User: The target is peptidylprolyl isomerase from Metatheria: MGVEIETISPGDGRTFPKKGQTCVVHYTGMLQNGKKFDSSRDRNKPFRFKIGRQEVIKGFEDGTAQMSLGQRAKLTCTPDVAYGATGHPGVIPANATLIFDVELLRSCRSQPDVHKPGPSPPAAGDPASSSLLTWN

The starting nanobody, numbered sequentially like the target: QVQLVESGGGLVQPGGSLRLSCVDSRSILWLYHVNWYRQAPGKERELVAALSLYGDTYYADSVKGRFTISRDNAKNTVYLQMRDLKPEDTAVYYCNLKGILRKDRGPWGQGTQVTVSS

Advisor: All structures and binding effects here are predictions from modelled interfaces, not measurements.

User: Binder Tyr54, in CDR2, lies against target Lys36, Phe37, Asp38 and Asp42, hydrogen-bonding to Asp42 and Ser39's backbone. Would p.Tyr54Asp leave it binding any differently from the starting design, our reference?

Advisor: Yes, more weakly, by prediction. No reliable pose emerges. Aspartate probably sacrifices the ring's packing and brings negative charge near the target's aspartates.

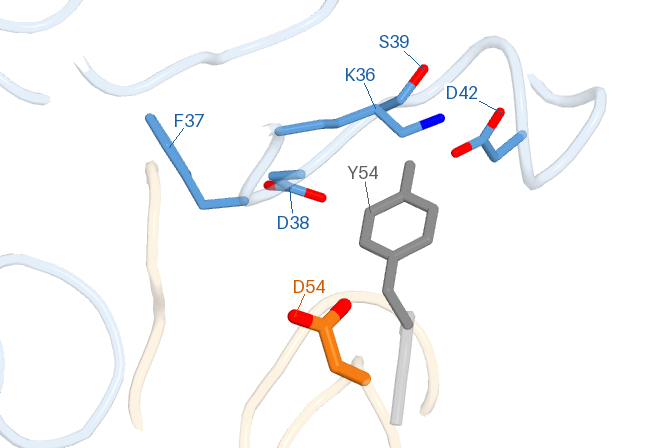
Swap p.Tyr54Asp near target Phe37, Asp38 and Asp42, with the old side chain gray, the new orange and target residues blue. The close-ups each come from a single predicted structure, whose polar contacts are dashed; the text goes by what most predictions agree on, which may be fewer bonds.

User: Binder Ile100, in CDR3, contacts target Phe37, Asp38, Tyr83, His88 and Val91; binder Leu97, Gly106 and Pro107 have no steady partners. With p.Leu97Phe, p.Ile100Leu, p.Gly106Tyr and p.Pro107Ser, is binding tightened or loosened?

Advisor: Seemingly neither in the prediction, so the reference stays. In a shifted pose, Leu100 keeps those partners except Asp38, while the new rings graze the target around Leu133. Small gains and losses may cancel.

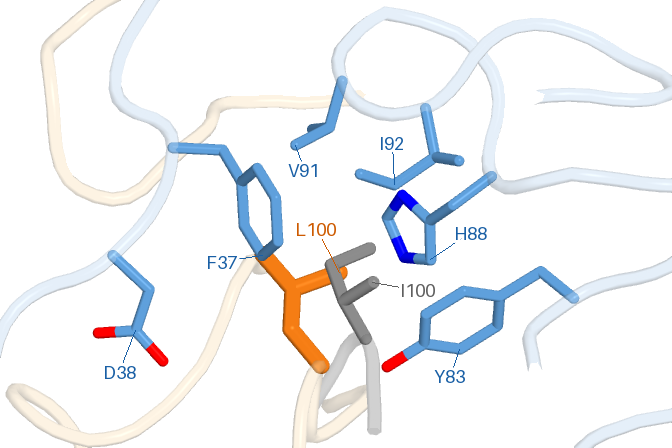
Swap p.Ile100Leu near target Phe37, Tyr83 and Val91.

User: Binder Ile28, in CDR1, makes no lasting contact. Does p.Ile28Glu hurt binding?

Advisor: No, predicted binding is essentially unchanged, and the swap is dropped. Glu28 also finds no partner, which likely explains the tolerance, though binder Ile100 stops packing against target Asp38.

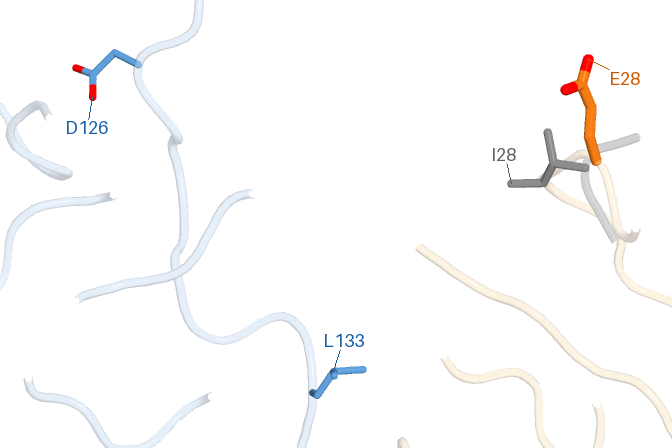
Swap p.Ile28Glu with target Asp126 and Leu133.

User: Binder Tyr58 touches target Pro89 and Gly90, and binder Lys98 touches target His88. Binder Arg102 meets target Phe47, Arg48's backbone and, through a salt bridge, Glu55. Is binding better after p.Ile28Trp, p.Tyr58Asn, p.Lys98Thr and p.Arg102Glu, or not?

Advisor: Not. It's predicted to be worse, with no dependable pose. Glu102 may repel target Glu55, but this design cannot single out one swap.

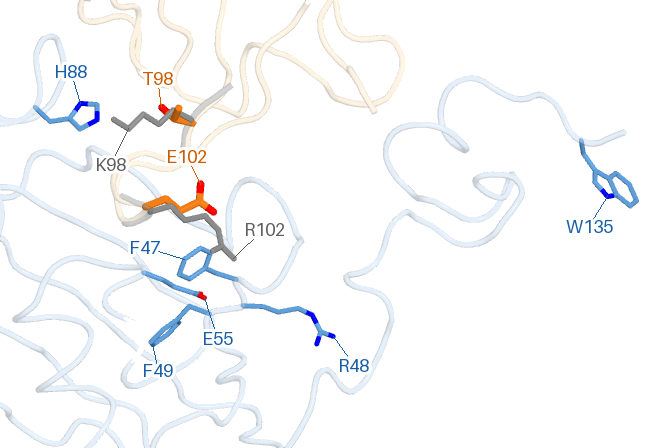
Swaps p.Arg102Glu and p.Lys98Thr with target Phe47, Glu55 and His88.

User: Binder Tyr32, in CDR1, rests on target Arg43. Evaluate p.Tyr32Trp: better binder, worse binder, or equivalent?

Advisor: Better binder, as computed, and the new reference. Trp32 rests on the same arginine, where its broader ring plausibly offers more surface to the flat, positively charged group.

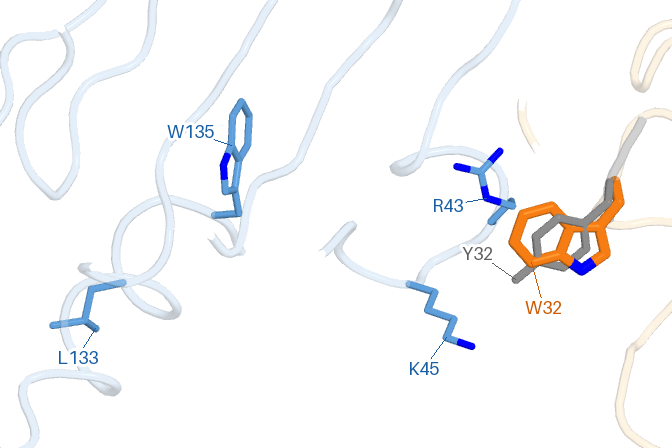
Swap p.Tyr32Trp near target Arg43 and Lys45.

User: In CDR3, Gly99 grazes target Asp38, Arg102 pairs with target Glu55, Lys103 contacts target Glu55, Val56 and Ile57, and binder Asp104 lacks a steady partner. Would p.Gly99Asp, p.Arg102His, p.Lys103Arg and p.Asp104Tyr make it bind any differently from the reference?

Advisor: Yes, more strongly in the prediction, so all four carry forward. His102 keeps only target Phe47, Arg103 holds target Glu55 and Val56, Tyr104 stays free, and Asp99 approaches the like-charged target Asp38. These contacts don't explain the gain.

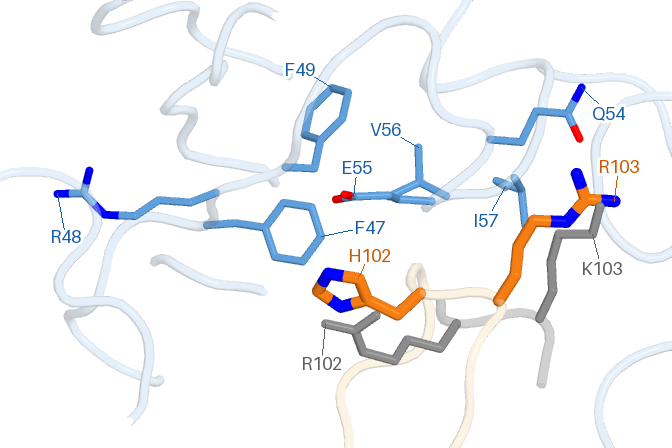
Swaps p.Lys103Arg and p.Arg102His near target Phe47, Glu55 and Val56.

User: Binder Tyr54 now lies against target Lys36 and Phe37 and hydrogen-bonds to Asp42. With p.Tyr54Ile, is binding tightened or loosened?

Advisor: Greatly loosened, by the look of the prediction, and the pose is uncertain. Hydrophobicity alone seems insufficient here: isoleucine has neither the flat ring nor the hydroxyl.

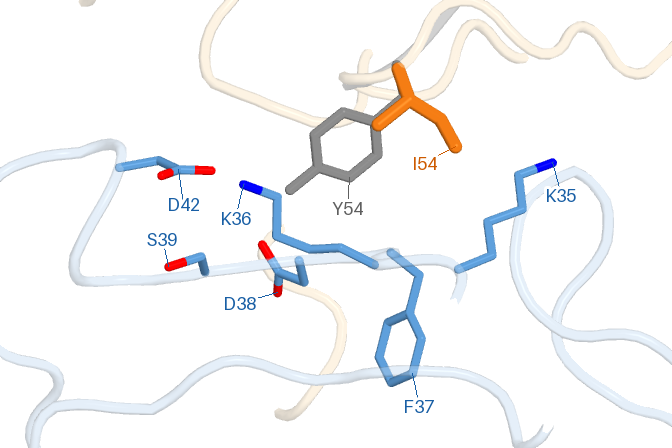
Swap p.Tyr54Ile near target Lys36, Phe37 and Asp42.

User: Binder Leu101 nestles among target Tyr27, Phe47, Val56, Ile57, Phe60 and Phe100, with a backbone hydrogen bond to Ile57. Does p.Leu101Ser, together with p.Tyr54Thr at that CDR2 tyrosine, hurt binding?

Advisor: Yes, it badly hurts predicted binding. No convincing pose remains. Small, polar serine would underfill that greasy pocket, though losing Tyr54 could account for the drop by itself.

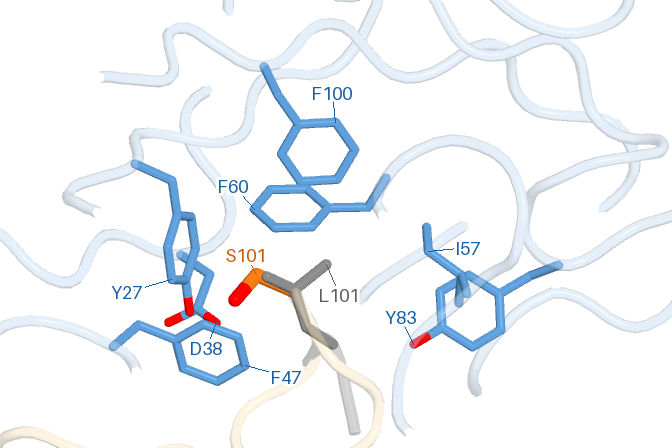
Swap p.Leu101Ser, laid onto the earlier pose, among target Tyr27, Phe47, Ile57 and Phe60.

User: Binder His33, in CDR1, hydrogen-bonds to target Asp38 and Phe37's backbone and touches Val91. Is binding better after p.His33Leu plus another CDR2 swap, p.Tyr54Asn, or not?

Advisor: Not. It's computed to be far worse, without a trustworthy pose. Leucine cannot make histidine's side-chain hydrogen bonds, and asparagine lacks tyrosine's reach; either could be responsible.

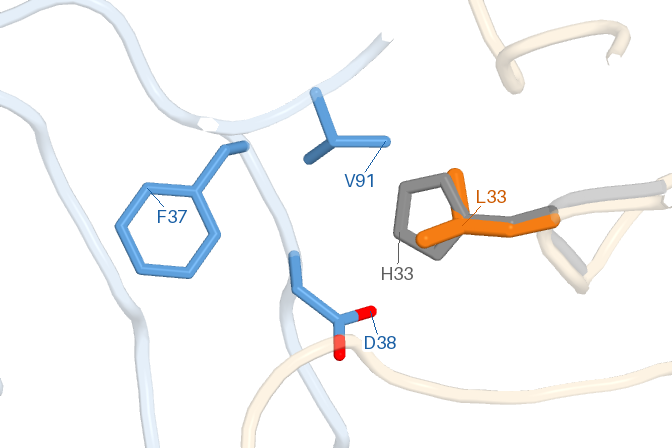
Swap p.His33Leu, laid onto the earlier pose, near target Phe37, Asp38 and Val91.

User: Binder Leu53 brushes target Asp38, while binder Lys98 currently has no stable contact. Evaluate p.Leu53Pro with p.Lys98Asp: better, worse, or equivalent?

Advisor: A better predicted binder, which becomes the reference. Pro53 has no steady partner, but Asp98 packs against target His88 and hydrogen-bonds to it. The pose shifts: binder Asp99 gains target Tyr27 and Phe47, and binder His102 reaches target Glu55, while binder Ile100 loses some contact. Aspartate may suit the histidine better than lysine does, or proline may stiffen CDR2.

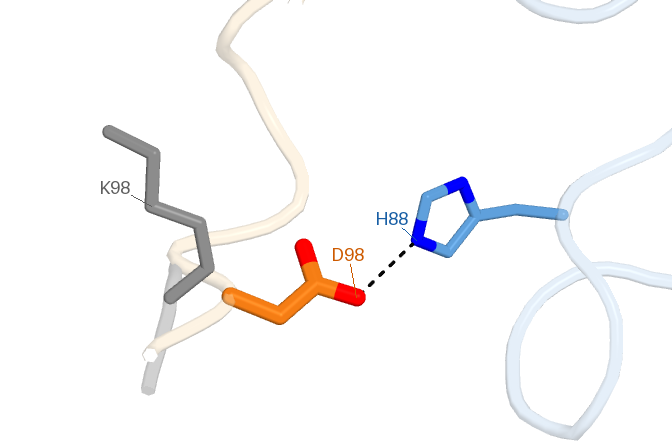
Swap p.Lys98Asp beside target His88.

User: Binder Tyr58 covers target Pro89 and Gly90, and binder Asp98 holds target His88. With p.Tyr58Met and p.Asp98Asn, is binding tightened or loosened?

Advisor: Much loosened, as modelled. Met58 keeps its partners and adds target Trp135, but Asn98 lets go of His88. The pose moves, and binder Leu101 loses its backbone bond to target Ile57. The charge at 98 may matter, although neither swap is isolated.

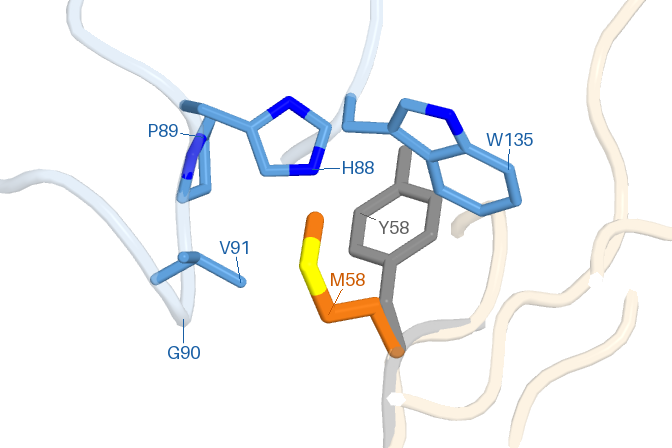
Swap p.Tyr58Met near target Pro89, Gly90 and Trp135, with the old binder laid onto the new pose.

User: Binder His102 leans on target Phe47 and Glu55. Does p.His102Arg hurt binding?

Advisor: No, it is predicted to help, and this design becomes the reference. With the pose adjusted, Arg102 touches target Phe47 and Trp135 and regains the Glu55 salt bridge and the bond to Arg48's backbone. Its length and charge likely allow both, suggesting that the earlier design introducing histidine improved despite that swap.

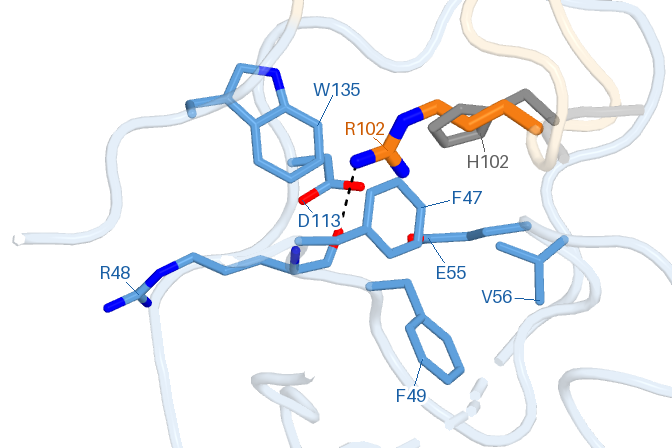
Swap p.His102Arg near target Phe47, Arg48 and Glu55.

User: Binder Tyr104 now touches target Glu55, while binder Gly106 has no regular partner. Is binding better after p.Tyr104Arg and p.Gly106Ala, or not?

Advisor: Not better; predicted binding is about the same, so the reference stands. The pose shifts and neither new residue holds the target, implying that Tyr104's contact contributes little.

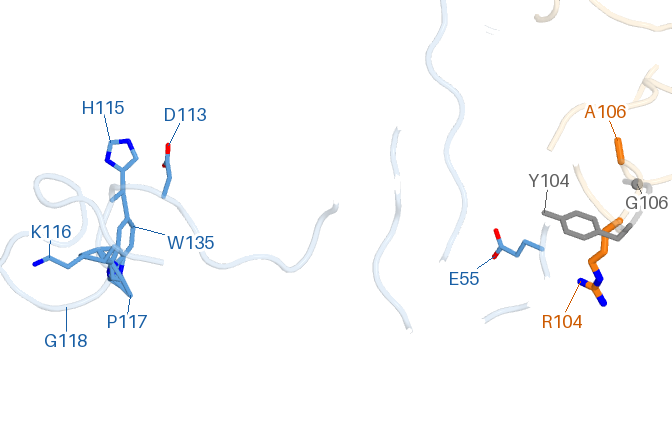
Swaps p.Tyr104Arg and p.Gly106Ala with target Glu55, His115 and Trp135.

User: Binder Ile100 fits against target Phe37, Asp38 and Val91, its backbone bonding to Tyr83; binder Arg103 holds target Glu55 and Val56. Evaluate p.Ile100Trp with p.Arg103Lys: better, worse, or equivalent?

Advisor: A far worse binder, by prediction. Lys103 preserves arginine's contacts, whereas Trp100 trades target Phe37 for His88. The binder repositions, and its Tyr54 loses target Asp38 and Ser39. Tryptophan's bulk is the likelier cause, though the swaps come together.

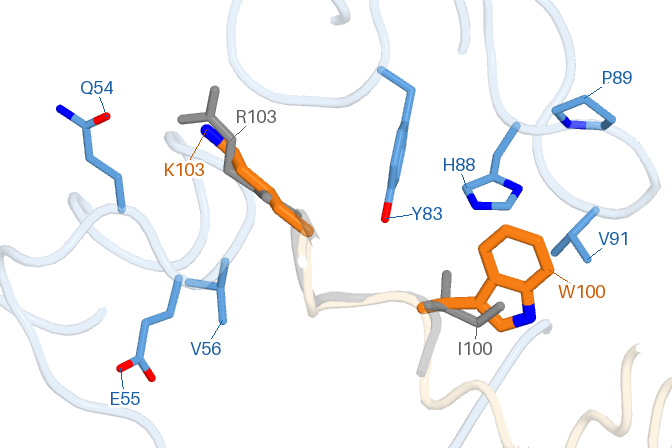
Swaps p.Arg103Lys and p.Ile100Trp near target Glu55, Tyr83 and His88.

User: Binder Trp30, in CDR1, has no persistent contact. Would p.Trp30Arg leave it binding any differently from the reference?

Advisor: No, essentially no differently in the model, and the swap isn't kept. Arg30 also stays clear of the target, probably making its chemistry unimportant to the interface.

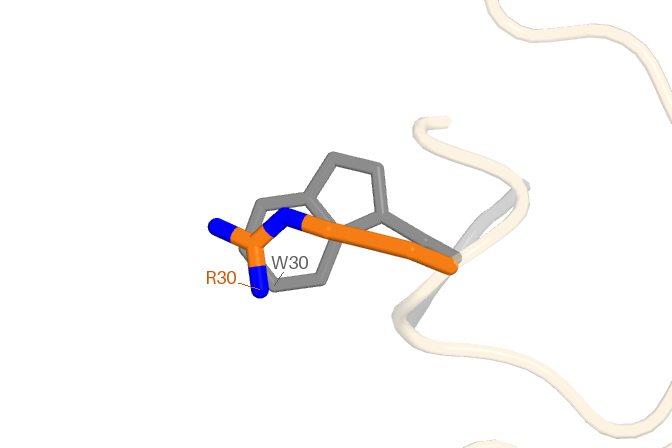
Swap p.Trp30Arg, with no target residue close enough to draw.

User: Binder Leu31 touches target Arg43, His33 meets target Phe37 and Val91, Tyr104 touches target Glu55, and Arg105 skims target His88. With p.Leu31Asp, p.His33Phe, p.Tyr104Glu and p.Arg105Trp, is binding tightened or loosened?

Advisor: Sharply loosened, the prediction suggests, with no settled pose. Phe33 cannot supply histidine's hydrogen bond, and Glu104 might repel target Glu55, but the four effects cannot be separated.

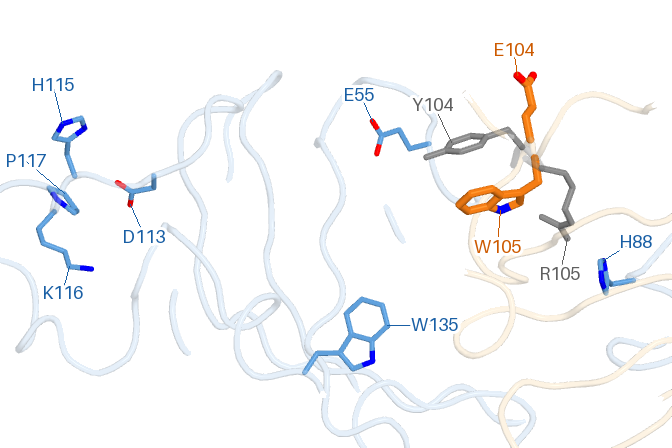
Swaps p.Arg105Trp and p.Tyr104Glu with target Glu55, His88 and Trp135.

User: Which design comes out best?

Advisor: The reference established by p.His102Arg, with a confidently modelled interface and far better predicted binding than the start: QVQLVESGGGLVQPGGSLRLSCVDSRSILWLWHVNWYRQAPGKERELVAALSPYGDTYYADSVKGRFTISRDNAKNTVYLQMRDLKPEDTAVYYCNLDDILRRYRGPWGQGTQVTVSS

It carries p.Tyr32Trp, p.Leu53Pro, p.Lys98Asp, p.Gly99Asp, p.Lys103Arg and p.Asp104Tyr, with position 102 back to its original arginine.

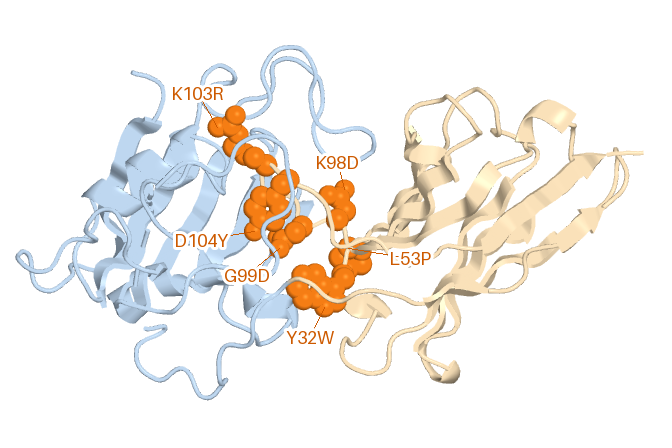
The final complex, with the target pale blue, the binder pale orange and side chains that differ from the start as orange spheres.

User: What does this target want from a binder?

Advisor: The predictions favor a CDR3 with aliphatic Ile100 against target Phe37 and Val91, and Leu101 in the aromatic pocket. Around these, they favor acidic Asp98 at target His88, long, basic Arg102 at target Glu55, and a backbone bond from Arg103 to that glutamate. Elsewhere they prefer a broad ring at binder 32 against target Arg43, hydrogen-bonding His33 at target Phe37, and Tyr54's ring and hydroxyl along target Lys36 to Asp42.

Single swaps support Trp32, Tyr54 and Arg102; the rest is inferred from contacts and combined swaps. Binder positions 28 and 30 appear tolerant. The predictions argue against replacing Tyr54 and, less certainly, against great bulk at 100, a small polar residue at 101, an acid at 102, neutralizing Asp98, or a nonpolar side chain at 33.